Mutating a minibinder against type 2 mannose-6-phosphate isomerase

The target is mannose-6-phosphate isomerase, type 2: MERGERPWGTYTVLEENKNYKIKRIEVNPGQRLSLQMHHHRSEHWIVVSGTARVTCGDRERIININESTFIPIGTNHRLENPGVIPLTIIEVQSGEYLGEDDIVRFQDDYNRAGNEEETLP

The starting minibinder is: QREKLSEAMKEAVKELFEEAKKEGMNQIDFFAFLFTKPEFREALKSLALSEEFIKFVRELWKKQ

A model of the two together, with the target as the first chain:
Amino acid sequence: MERGERPWGTYTVLEENKNYKIKRIEVNPGQRLSLQMHHHRSEHWIVVSGTARVTCGDRERIININESTFIPIGTNHRLENPGVIPLTIIEVQSGEYLGEDDIVRFQDDYNRAGNEEETLP
Amino acid sequence: QREKLSEAMKEAVKELFEEAKKEGMNQIDFFAFLFTKPEFREALKSLALSEEFIKFVRELWKKQ
């Protein structure tokens, strides 16, 4: 099972094949992932614990436990934990190409845009 | 002690699987559907149980 540590928290790949990838993503209180986009995949995000602030396109909304949101292919998006407890989501990726190198970052709190790390979540 | 899925939880998944099968739901949509159900939330909060839950669903789907 692939697991990675990032400045914002951790991710774990729970299941992977050519048609879908399922990740568990844990975001530390007050942290957020980069504003990003993928050319070849869409994503479902389901909140398991905590509270998520989600950017999708021009919209920002709060989603809570058992709620979900869908990120269309080619749409800028960001996952943020505005709360004081860890945020856990399940991410279900779907598309024709699910490689981790399919990412474009626009705003990165950790200055990873434009270097080798830009292919990582 | 490893965490394991309860038999009650497995039966709940099987019941939802039969309904999803009747409706023609695909595997990805079934995963997403299951993940929103409150009865599975505690399993999904645990890293170990979330892995077991997904393995159980995958195996159930393979055997249809």

All structures and outcomes here are computed predictions rather than measurements, and real binding may differ.

1. What happens when the binder's helix 3 has lysine 45 mutated to alanine? Predicted binding is much weaker than for the template (the best design so far, here the starting one). Ala45 keeps the backbone hydrogen bond to target Arg24 but loses lysine's packing against target Val48 and Ser49, suggesting that the long side chain matters.

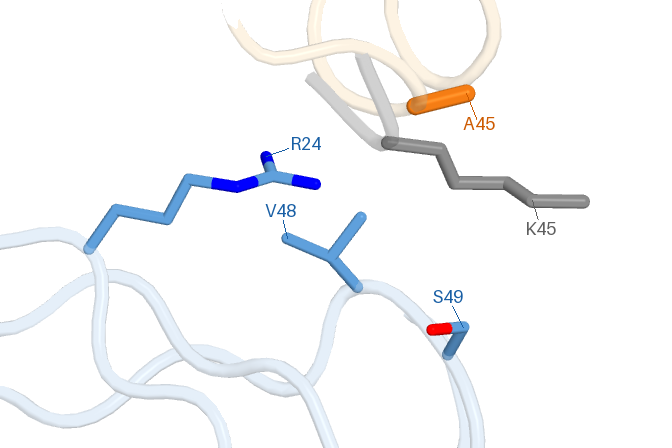
Lysine 45 to alanine, with the old side chain gray, the new one orange, and target Arg24, Val48 and Ser49 blue. Dashes in these pictures mark polar contacts in a single prediction; a bond that most other predictions lack is treated as absent in the text.

2. How do glutamine 27 to arginine and isoleucine 28 to leucine, both in helix 2, fare together? The modelled interaction gets far weaker. In the template, Gln27 hydrogen-bonds to target Tyr20, and Ile28 rests against target Tyr20 and Ser94. The mutant cannot be placed reliably, and the pair leaves each mutation's share unclear.

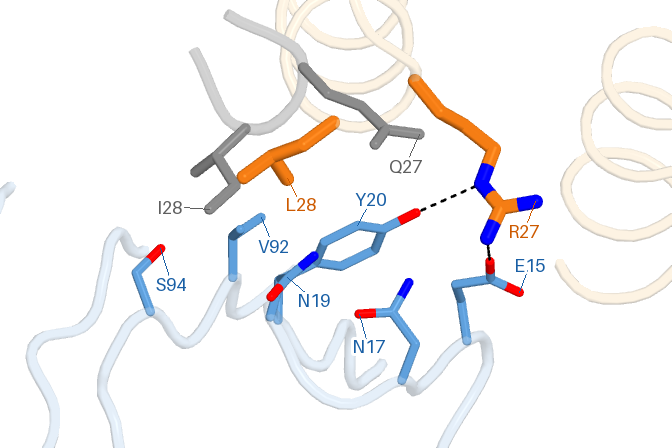
Glutamine 27 to arginine and isoleucine 28 to leucine, near target Tyr20, Val92 and Ser94.

3. What about threonine 36 to asparagine, further along helix 2? Predicted affinity decreases. Both residues lie against target Ile46, so the contacts do not explain the loss, though threonine's methyl group may suit that nonpolar neighbour better than an amide does.

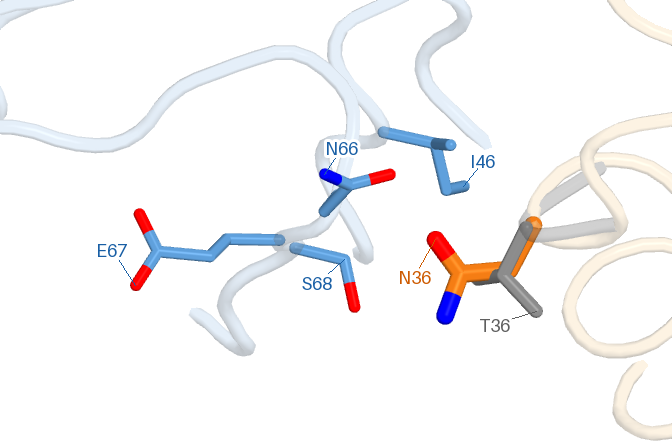
Threonine 36 to asparagine, beside target Ile46, Asn66 and Ser68.

4. What follows from serine 46 to aspartate plus leucine 47 to glutamate, in the loop after helix 3? The pair is predicted to impair binding severely. Ser46 only grazes target Arg24, while Leu47 sits against target Thr12 and Arg24. Without a dependable model of the mutant complex, the role of either new charge is unknown.

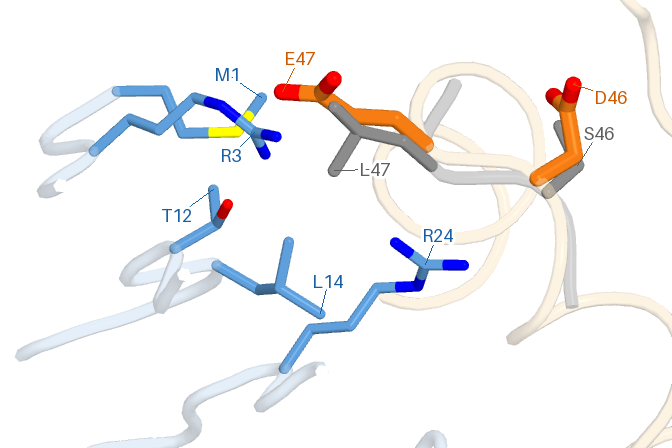
Serine 46 to aspartate and leucine 47 to glutamate, overlaid on the template's pose near target Arg3, Thr12 and Arg24.

5. How does lysine 45 to asparagine compare with the template? It underperforms badly in silico, with no trustworthy bound arrangement. Like alanine, asparagine is shorter than lysine and uncharged, so it may also fail to cover target Val48 and Ser49.

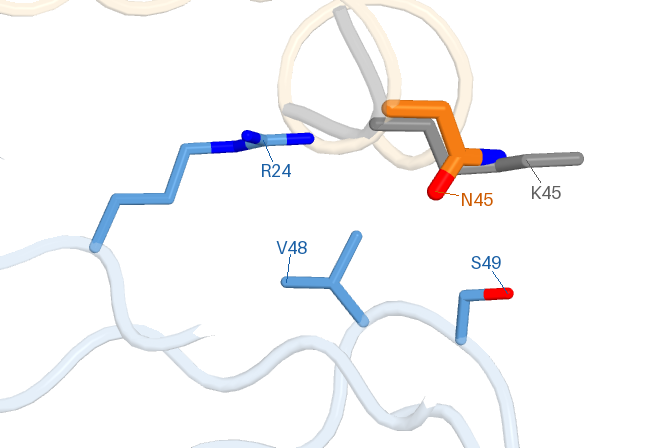
Lysine 45 to asparagine, overlaid on the template's pose beside target Arg24, Val48 and Ser49.

6. What does isoleucine 54 to valine do in helix 4? Predicted affinity decreases sharply. Valine, one carbon smaller, still meets target Leu14 and Glu15 but no longer reaches Ile22, a plausible cause. Elsewhere, binder Ser50 gains contact with target Leu14, and binder Pro38 leaves target Asn66.

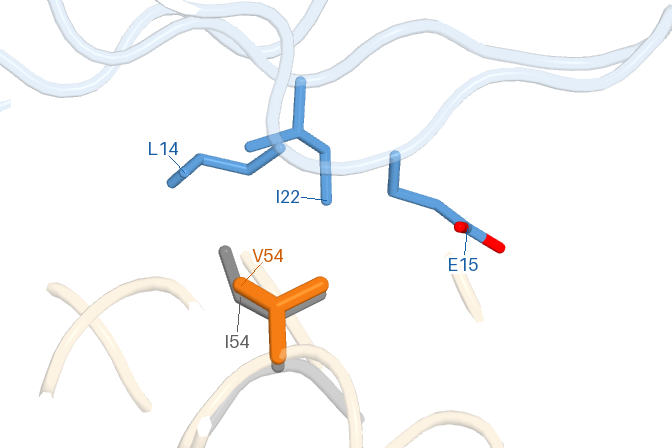
Isoleucine 54 to valine, with target Leu14, Glu15 and Ile22.

7. And isoleucine 28 to leucine on its own? Predicted binding is much weaker, and the binder's placement becomes uncertain. The two side chains are equal in size, so the fit against target Tyr20 and Ser94 probably depends on where the chain branches.

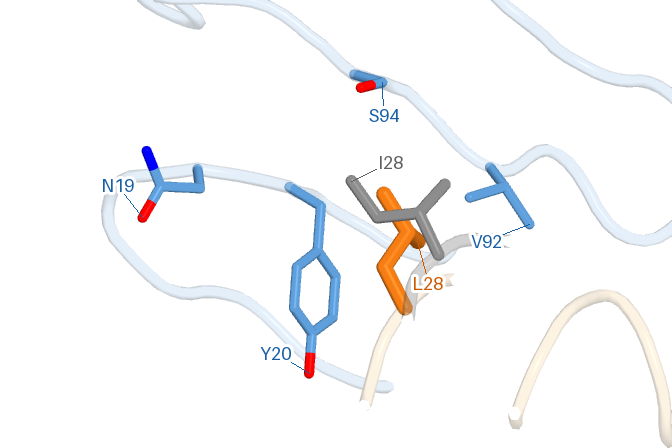
Isoleucine 28 to leucine, with target Tyr20, Val92 and Ser94.

8. What if glutamine 27 to arginine accompanies isoleucine 54 to valine? The modelled interaction gets far weaker, leaving no reliable contacts to inspect. Val54 alone loses target Ile22 and is already very costly, so this says little about arginine beside target Tyr20.

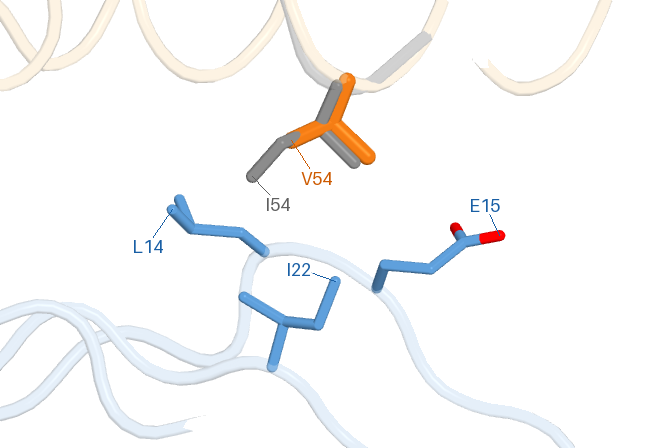
Isoleucine 54 to valine, overlaid on the template's pose with target Leu14, Glu15 and Ile22.

9. Where does glutamine 27 to serine lead? Predicted affinity decreases steeply, and no clear binding position emerges. Serine can form hydrogen bonds, but it may be too short to reproduce glutamine's bond to target Tyr20 and its packing on that residue.

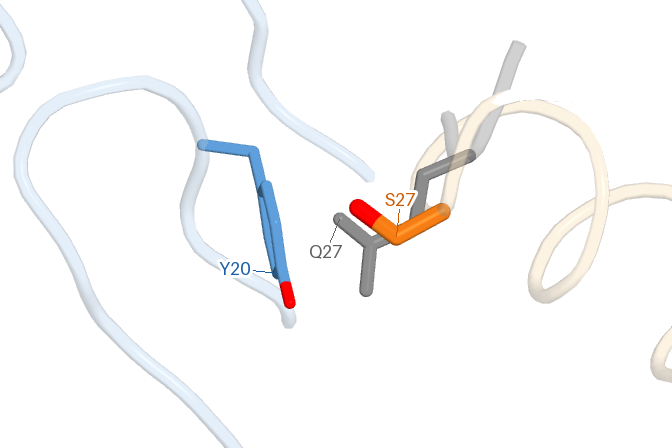
Glutamine 27 to serine, beside target Tyr20.

10. How does leucine 47 to glutamate fare alongside isoleucine 54 to valine? This mutant greatly underperforms in silico. Its placement is too uncertain to show what replaces leucine's contacts with target Thr12 and Arg24, and valine alone could account for the loss.

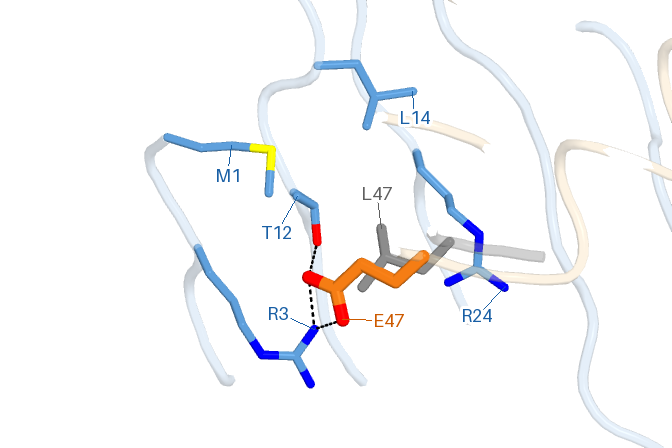
Leucine 47 to glutamate, near target Arg3, Thr12 and Arg24.

11. What about arginine 41 to threonine, in helix 3, with leucine 47 to glutamate? Predicted binding is stronger, and this mutant becomes the template. Where Arg41 leans on target Val48 and Ile65, Thr41 hydrogen-bonds to target Asn66. Glu47 stays against target Arg24, forms a salt bridge with target Arg3 and hydrogen-bonds to target Thr12. An acid plausibly suits these arginines, but neither mutation is tested alone, and both earlier Glu47 mutants fare poorly, so the credit belongs to the pair.

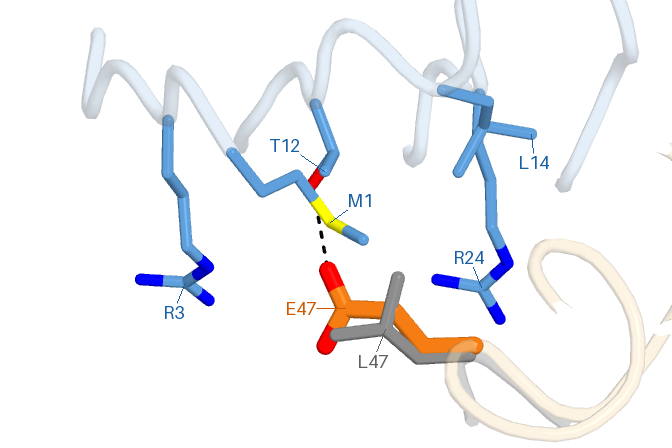
Leucine 47 to glutamate, among target Met1, Arg3, Thr12, Leu14 and Arg24.

12. What is the effect of serine 50 to alanine, in helix 4? It is predicted to improve binding and joins the template. Serine brushes target Leu14 and Arg24, and alanine brushes only Leu14. These contacts explain little, though alanine's preference for helices may help.

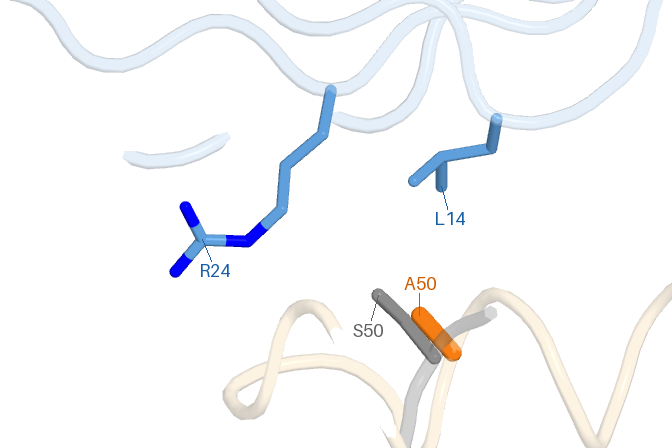
Serine 50 to alanine, with target Leu14 and Arg24.

13. Next door, what does glutamate 51 to proline do? Predicted affinity increases, and the mutation is kept. Proline retains glutamate's contact with target Met1 and adds target Leu14, so its nonpolar ring may suit this patch near the start of the binder's helix. The backbone hydrogen bond to target Arg24 passes from binder Lys45 to Leu44. Leu44 also gains target Ile90 and Lys45 gains target Val48, while binder Glu47 lets go of target Thr12.

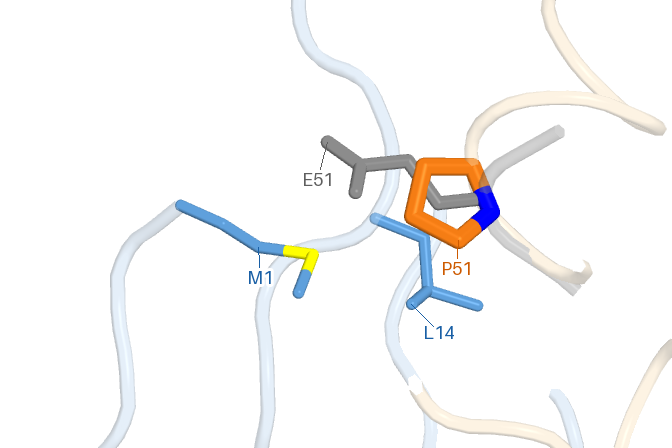
Glutamate 51 to proline, with target Met1 and Leu14.

14. How does isoleucine 28 to leucine behave in this template? The modelled interaction gets weaker. Ile28 now touches target Tyr20, Val92 and Ser94, whereas leucine misses Val92, again suggesting that shape matters here.

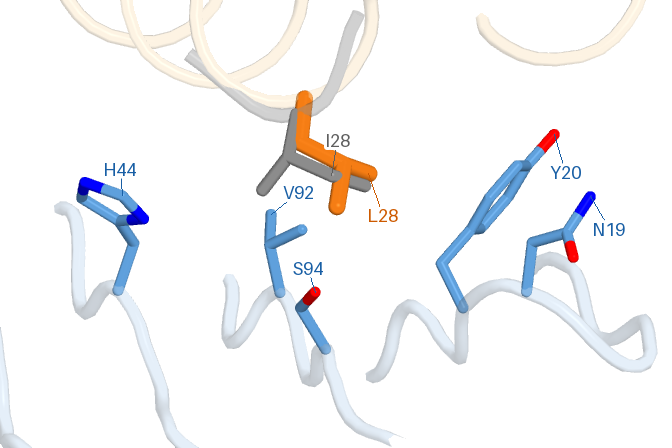
Isoleucine 28 to leucine, near target Tyr20, His44, Val92 and Ser94.

15. What comes of proline 38 to leucine, in helix 3? The mutant underperforms in silico. Either residue contacts target Asn66, but binder Lys45 loses target Ser49. Proline's rigidity may help position this helix.

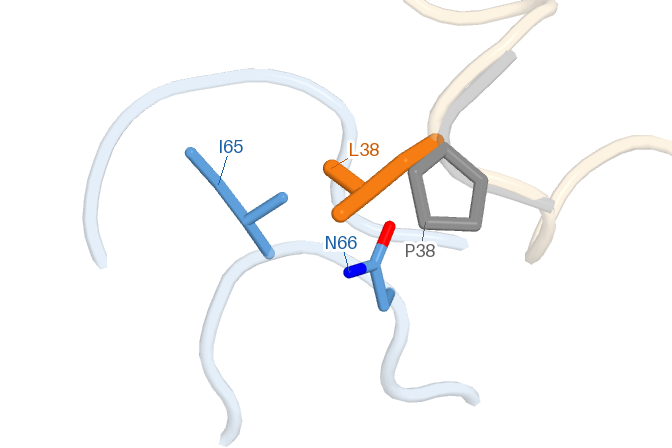
Proline 38 to leucine, beside target Ile65 and Asn66.

16. What does lysine 45 to alanine do in the current template? It is predicted to impair binding. Packing against target Val48 and Ser49 disappears, as in the first mutant. Ala45 gains a backbone hydrogen bond to target Arg24, but binder Leu44 and Ser46 lose theirs.

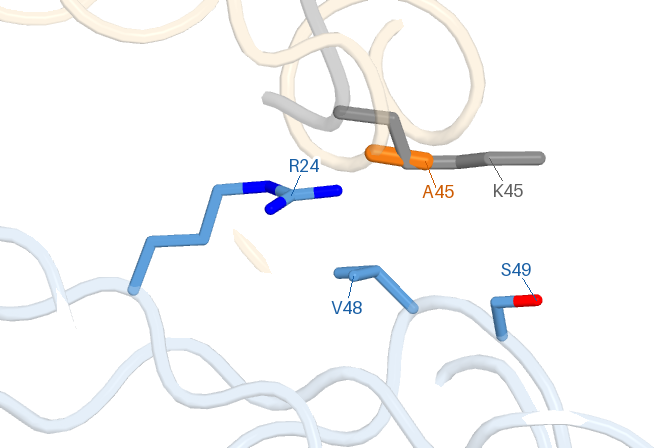
Lysine 45 to alanine, with target Arg24, Val48 and Ser49.

17. What happens when isoleucine 28 to leucine is combined with isoleucine 54 to valine? Predicted binding is much weaker. Leu28 loses target Ser94, and Val54 again loses target Ile22. Binder Ala32, Pro38 and Ser46 give up contacts with target His44, Asn66 and Arg24, respectively. Gains elsewhere, including a hydrogen bond from binder Gln27 to target Tyr20, apparently do not compensate.

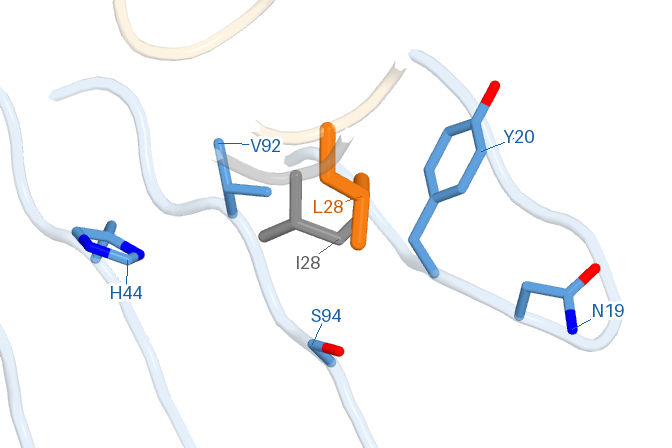
Isoleucine 28 to leucine, among target Asn19, Tyr20, His44, Val92 and Ser94.

18. How about glutamate 42 to glycine, in helix 3? Predicted affinity is about the same, and the template stays. Neither residue makes lasting contact with the target, which probably explains the tolerance, although binder Pro51 slips off target Leu14.

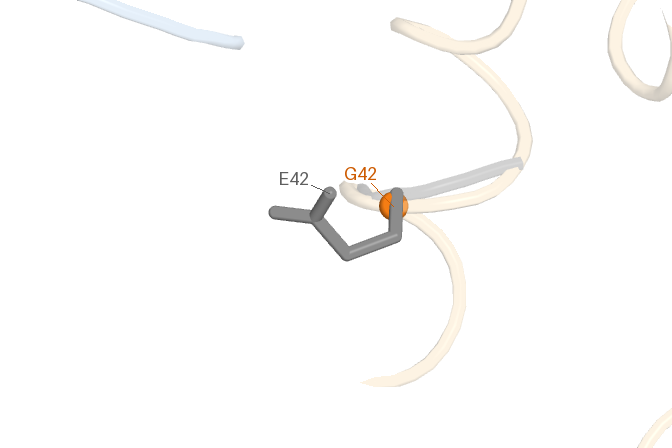
Glutamate 42 to glycine, with no target residue close enough to draw.

The best design is mutant 13, which carries arginine 41 to threonine, leucine 47 to glutamate, serine 50 to alanine and glutamate 51 to proline. Its predicted binding is far stronger than the starting design's, and its interface is modelled with confidence. Its sequence is: QREKLSEAMKEAVKELFEEAKKEGMNQIDFFAFLFTKPEFTEALKSEALAPEFIKFVRELWKKQ

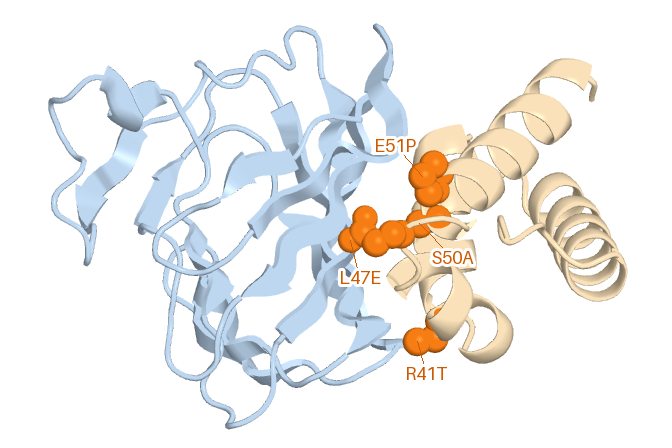
The final complex, with the target pale blue, the binder pale orange and the mutated side chains as orange spheres.

The predictions favor a binder that covers the target's strands with closely fitting nonpolar side chains. Isoleucine is preferred at binder position 28, against target Tyr20, Val92 and Ser94, and at 54, where it reaches target Ile22. Binder Phe31, Phe35 and Leu44 extend this surface, and Arg58 forms a salt bridge with target Glu15, though none of these is tested by mutation.

Around that core, the predictions favor the binder's long Lys45 over target Val48 and Ser49, along with binder Thr36 and Pro38. They favor Thr41 and Glu47 together, the first hydrogen-bonding to target Asn66 and the second pairing with target Arg3 and Arg24. Compact, nonpolar Ala50 and Pro51 suit the area beside target Leu14.

The changes to avoid are shortening binder residues 45 or 54, moving the branch at 28, and placing asparagine at 36 or leucine at 38. Serine at 27 is also strongly disfavored in the starting design, even though Gln27 is not among the final interface contacts.